Side-chain changes in a minibinder against a universal stress protein

A leucine on a strand near the C-terminus of the target, a universal stress protein, sat in the middle of this binding site, with side chains from both a strand and a helix of an 87-residue minibinder gathered around it. All structures and binding changes described here were computed, and none was measured.

Target sequence: MTSAAYSKIVVAVDGSSTSDLAVDEAIRVASPGGATVLALYIVDIGTPMFDAGYYDPSQLQKAFEESGQRALQGAAQRLAGAGVAHETRLVSAAAVPGDIGASINEAARQWGADLLVIGTHGRRGVRRLVLGSVAEAVIRQSTMPVLLVRGEAKAD

Starting binder: SRKLDLERTRDEEEGVDILTAEFEDDGDSIFVEVIISEEMVYWYMESGFNILARFKKKADLTDEDIYDLANEYADEFVRLLAERRAQ

Predicted starting complex, target first:
Amino acid sequence: MTSAAYSKIVVAVDGSSTSDLAVDEAIRVASPGGATVLALYIVDIGTPMFDAGYYDPSQLQKAFEESGQRALQGAAQRLAGAGVAHETRLVSAAAVPGDIGASINEAARQWGADLLVIGTHGRRGVRRLVLGSVAEAVIRQSTMPVLLVRGEAKAD
Amino acid sequence: SRKLDLERTRDEEEGVDILTAEFEDDGDSIFVEVIISEEMVYWYMESGFNILARFKKKADLTDEDIYDLANEYADEFVRLLAERRAQ
């Protein structure tokens, strides 16, 4: 591994099929040069839910942490099956509720990533390209390139 | 390195300028879109299901910087696609 464009790749996972596609793309980018992949899950329960009728944030936090660990285990299995060096990380305390992008960027910067991979569902923006709210937040705050992986491409 | 033939248009409703180009590299069709708003500039490089994106504050950039970065980011994306093809 002597001329790879990227050496430390972060992929954001949430257990969805869209994040699974992002993991697959991270694998494809990482494999030729032997890059290391960090699978990252951010726990963010958002602002308090006043309509839910249930206000135990610690139980919600625990439930999301358990779901995040399962998602990370799935990503780790895909990475291991592809022979890709990897780490997993669950971030349990978002600095600002509802700002997953800031948490993703901070973790990627601390780990020294040179590429961030995120799945997106694709939606209309200004002209041709659209981003989900998480992807937009990440891109606006990122100091590294962001690879967006769409879940489905319509005929172009 | 590549020098894109960027076409600039204005979207008055959104208050943005948009630069676009399209080219092929080793069988991949690559679409370039740069969105220039009042505060931010976004670069998007797209082929198939992949979009490589970057952004910077517009205040930190000249128009020449925006065009130069589009060429640089297109070259970066071509290198990424080449690595993927090694699969």

That leucine was target L147. Binder F49, I51 and A53 ran alongside its strand, making backbone hydrogen bonds to target R150, L148 and V146, while the binder's helix lay against the target helix carrying E25, R28 and V29. Each mutant was compared with the incumbent, meaning the best design up to that point.

All told, the A53Y mutant was predicted to bind far more weakly than the starting binder. A53, on binder strand 5, had rested against target I139 while its backbone paired with target V146. With tyrosine there, no reliable bound arrangement emerged, so there were no new contacts to inspect. A plausible reading is that a ring could not fit where a methyl group had been without disturbing the paired strands. Alanine stayed.

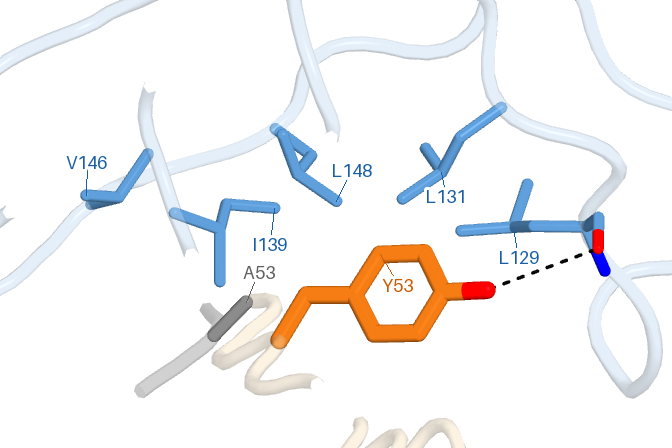
A53Y near target I139, V146 and L148, with the old side chain in gray, the new one in orange and target residues in blue. Throughout, dashed lines are the polar contacts of just the one model drawn; a bond that most other predictions lack is treated as absent in the text.

If E83I were made, the prediction ran, binding would be greatly improved. The glutamate, on the binder's helix, had hydrogen bonded to the backbone of target A5. Isoleucine gave that up and settled against target A4, V29 and P32. Those residues are nonpolar, so a hydrocarbon probably suited them better than a carboxylate, which is costly to pull out of water. Contacts also shifted farther away, including a new salt bridge from binder D11 to target R127. This mutant became the incumbent.

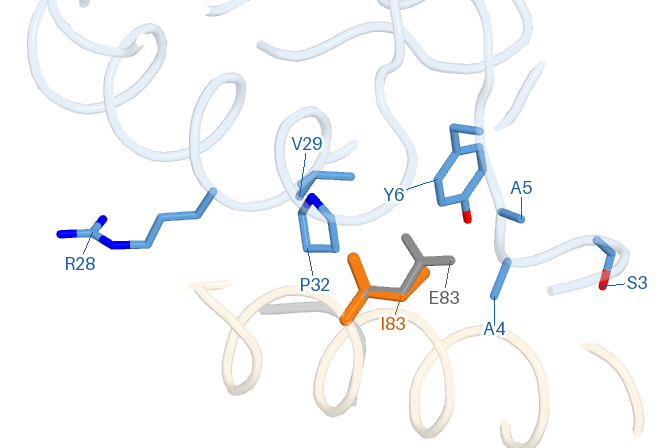
E83I with target A4, A5, V29 and P32.

Applied to the incumbent, F55Q favored binding in the model. On binder strand 5, phenylalanine had lain across target I139 through S142, where a helix gives way to a loop. Glutamine still touched I139 and added hydrogen bonds to the backbone of target R140 and S142. Helix ends often leave backbone carbonyls without partners, which may be why an amide did well. Elsewhere, binder Y44 gained contact with target L129 and L131, and the binder's D11 salt bridge disappeared. F55Q was carried forward with E83I.

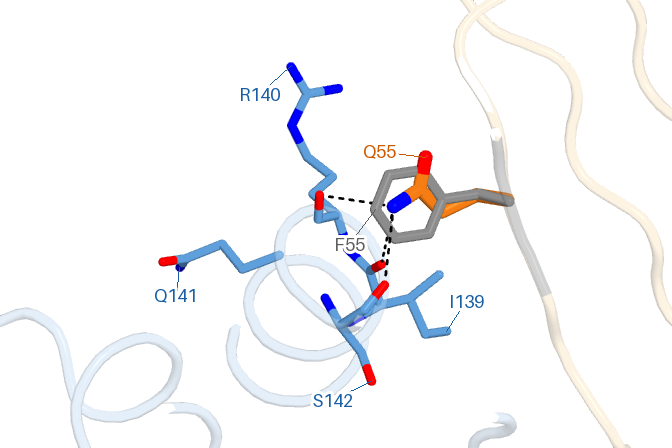
F55Q with target I139, R140, Q141 and S142.

Once the binder acquired R54V, the complex was expected to be much less stable. Arginine and valine both touched target P145 from this strand 5 position, so the local contact did not explain the drop. Binder N50 stopped pressing on target E25 and binder A86 lost target P32, perhaps reflecting a small shift of the whole binder. Arginine was retained.

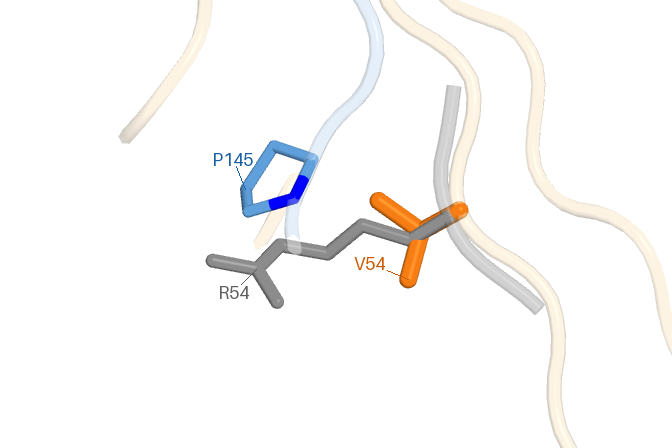
R54V beside target P145.

For L80V, the computed call was binding greatly weakened relative to the incumbent. From the binder's helix, leucine had reached target Y6, V29 and L147, whereas valine reached only Y6. Other contacts went too, including binder N50 with target L147 and binder R84 with target R28. Valine is one carbon shorter and less comfortable in a helix, so it likely left this hydrophobic patch underfilled. The change was dropped.

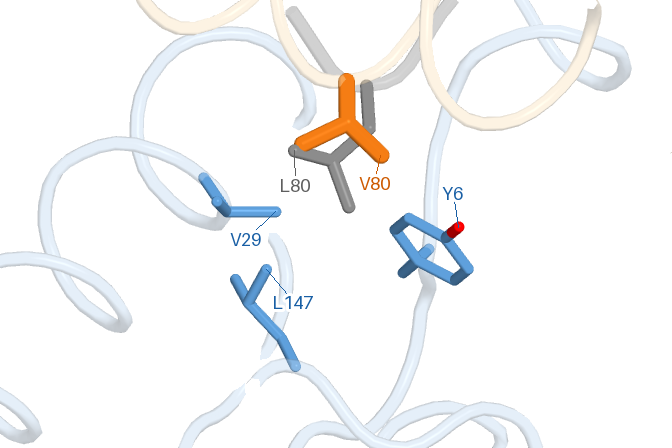
L80V with target Y6, V29 and L147.

Engineered into the incumbent, Q55L sharply loosened predicted binding. Leucine leaned on target I139 and R140, but it could not replace glutamine's hydrogen bonds to the backbone of target R140 and S142. Together with the phenylalanine comparison, this suggested that polar bonding mattered more here than nonpolar contact. Glutamine remained.

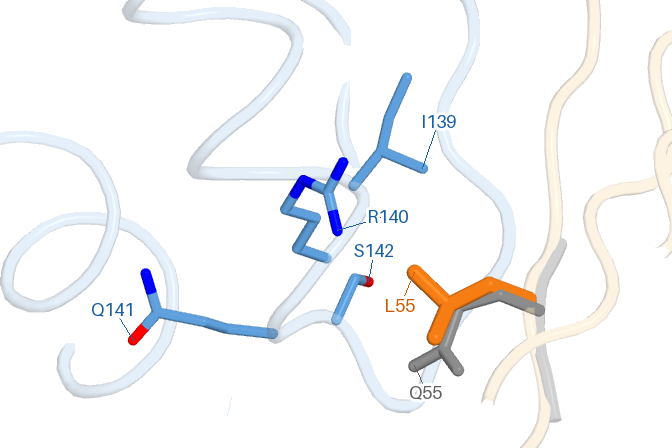
Q55L beside the target stretch from I139 to S142.

Overall, the R54I mutant bound more weakly in the model. Isoleucine kept arginine's contact with target P145, while binder Y44, N50 and Q55 lost packing against target L131, E25 and I139, respectively. Beta-branched residues normally suit strands, yet both valine and isoleucine fell short, isoleucine less severely. Arginine's length or charge may have mattered, though the contacts did not show how. The incumbent stood.

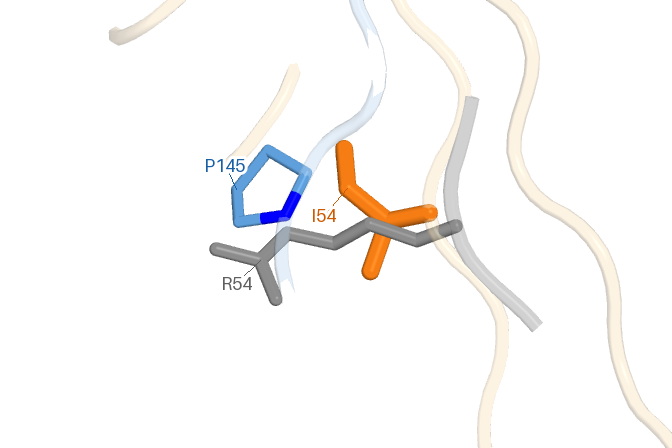
R54I next to target P145.

With N50I in place, predicted binding improved. Asparagine, on binder strand 5, had touched target E25 and L147 and hydrogen bonded to E25. Isoleucine kept both neighbors without the hydrogen bond. Better nonpolar cover for L147, along with isoleucine's preference for strands, may have outweighed that loss and the lost contacts of binder L80 with target Y6 and binder A86 with target P32. N50I joined E83I and F55Q in the incumbent.

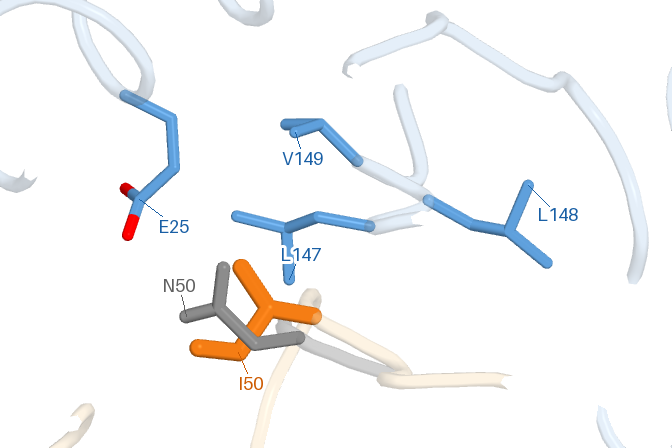
N50I with target E25, L147, L148 and V149.

Added to that incumbent, F31Y was roughly neutral for modelled binding. Phenylalanine on binder strand 3 had touched target R124, while tyrosine found no lasting partner. Binder E46 also lost its salt bridge to R124, and binder E33 lost contacts with target R128 and L129. That these losses cost so little hinted that some contacts with this target loop were dispensable. The change was not kept.

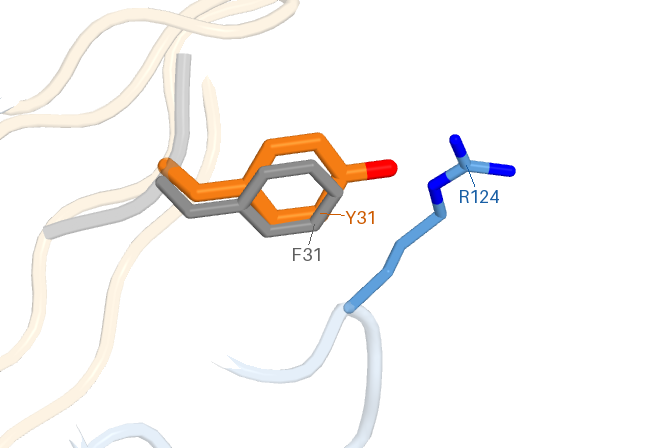
F31Y beside target R124.

When the binder took on E14D, the complex was computed to be about as stable as before. The glutamate, in a binder loop, had only grazed target R128, and aspartate made fuller contact and formed a salt bridge. An ion pair between loops may earn little once lost hydration and mobility are paid for. The incumbent kept glutamate.

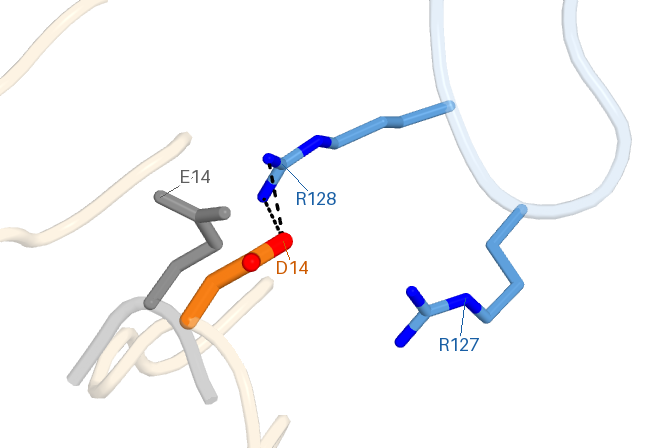
E14D with target R127 and R128.

The call on Q87W was essentially unchanged predicted binding. At the binder's C-terminus, glutamine had rested on target R28, and tryptophan spread over target I27, R28 and S31. The wider footprint brought no clear benefit, possibly because a chain end is too mobile to anchor a large ring. It was not carried forward.

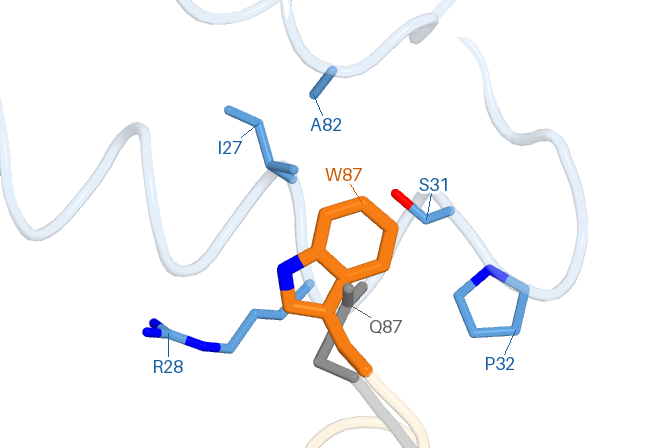
Q87W with target I27, R28 and S31.

Built into the incumbent, I83W preserved modelled binding at about the same level. Isoleucine on the binder's helix had contacted target V29 and P32. Tryptophan lay against target A4, P32 and G33 and hydrogen bonded to the backbone of V29. The patch therefore seemed to accept hydrophobic side chains of quite different sizes without rewarding extra bulk. Isoleucine stayed.

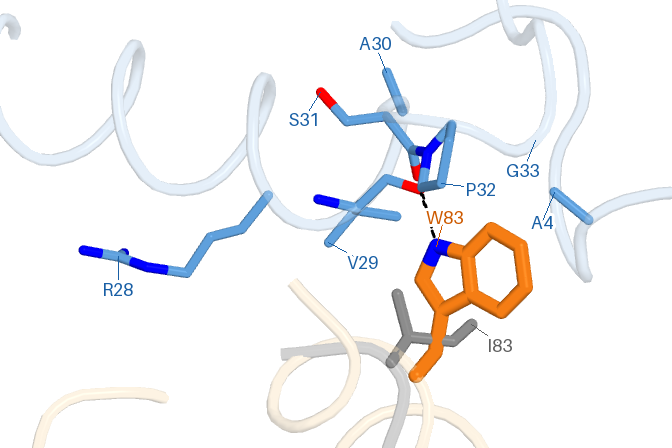
I83W with target A4, V29, P32 and G33.

On balance, the F49I mutant was predicted to bind much like the incumbent. In the loop before binder strand 5, phenylalanine had lain against target R150, and isoleucine touched target V149 instead. Both made the same backbone hydrogen bond to R150, which was probably this position's main contribution. Phenylalanine was kept.

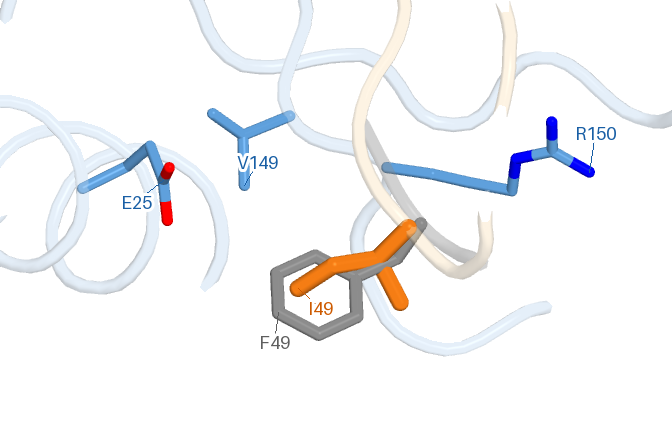
F49I with target E25, V149 and R150.

Were Q55Y made, the model indicated, binding would be compromised. In this incumbent, binder Q55 hydrogen bonded to the backbone of target S142, and tyrosine traded that bond for contact with target I139 and R140. Its hydroxyl presumably sat too far out to replace the amide. The binder's helix regained contacts with target Y6 and P32, while polar links to target R124 and L129 were lost. Glutamine again held its place.

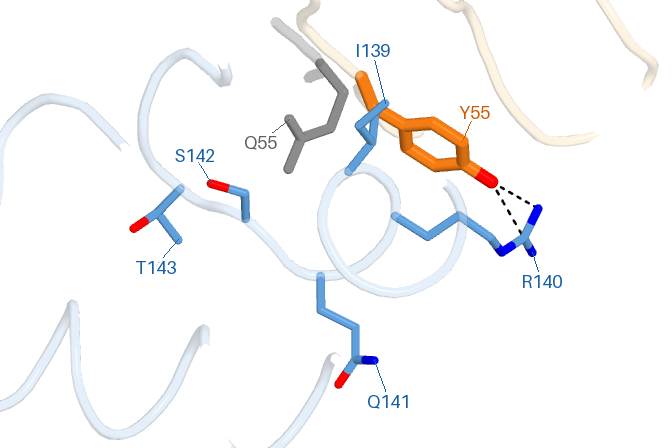
Q55Y beside the target stretch from I139 to T143.

Applied to the incumbent, F49D came out about neutral for predicted binding. Like phenylalanine, aspartate in this binder loop touched target R150 and kept the backbone hydrogen bond to it, and binder L80 regained target Y6. No salt bridge appeared despite the neighboring arginine. Aromatic, aliphatic and acidic side chains thus fared alike, consistent with a position that worked through its backbone. The change was set aside.

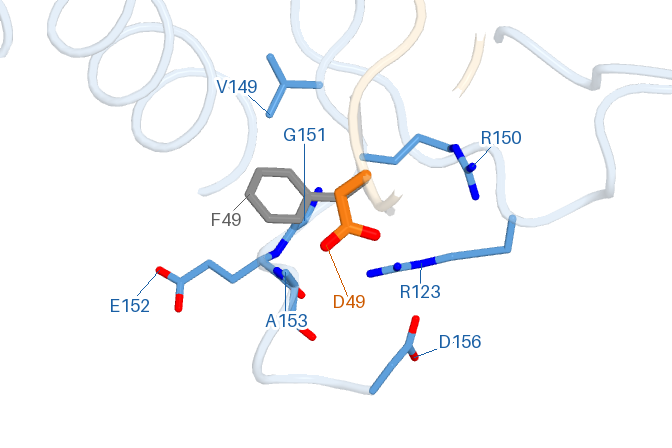
F49D with target V149, R150 and G151.

The best design overall carried N50I, F55Q and E83I. It was predicted to bind far better than the start, with a confidently modelled interface.

Final binder: SRKLDLERTRDEEEGVDILTAEFEDDGDSIFVEVIISEEMVYWYMESGFIILARQKKKADLTDEDIYDLANEYADEFVRLLAIRRAQ

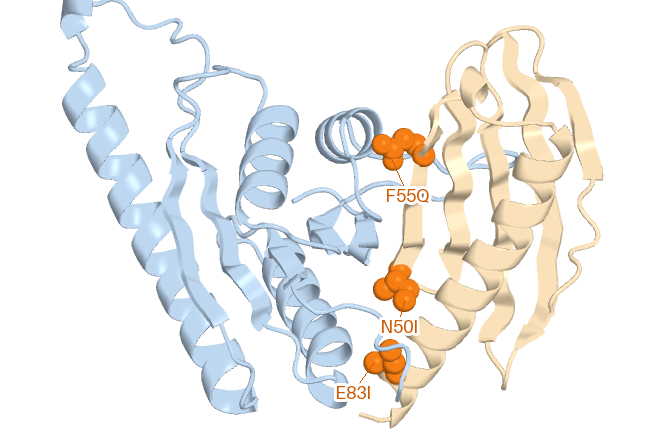
The whole final complex, with the target in pale blue, the binder in pale orange and the side chains that differ from the start as orange spheres.

Taken together, the predictions favored a binder that paired its backbone with the target strand from V146 to R150 and covered the nonpolar surface beside it. On the binder, that meant isoleucine at 50 against target L147, leucine at 80 reaching target V29 and L147, and a hydrophobic residue at 83 against target P32, where isoleucine and tryptophan served about equally. They also favored a small alanine at binder 53, arginine at 54, and glutamine at 55 to hydrogen bond with the target backbone at S142.

The binder changes to avoid, by the same predictions, were a bulky ring at 53, valine or isoleucine at 54, leucine or aromatics at 55, the shorter valine at 80 and a return to glutamate at 83. Binder positions 14, 31, 49 and 87 tolerated the changes tried, but even an added salt bridge or a broader contact there brought no clear gain in predicted binding.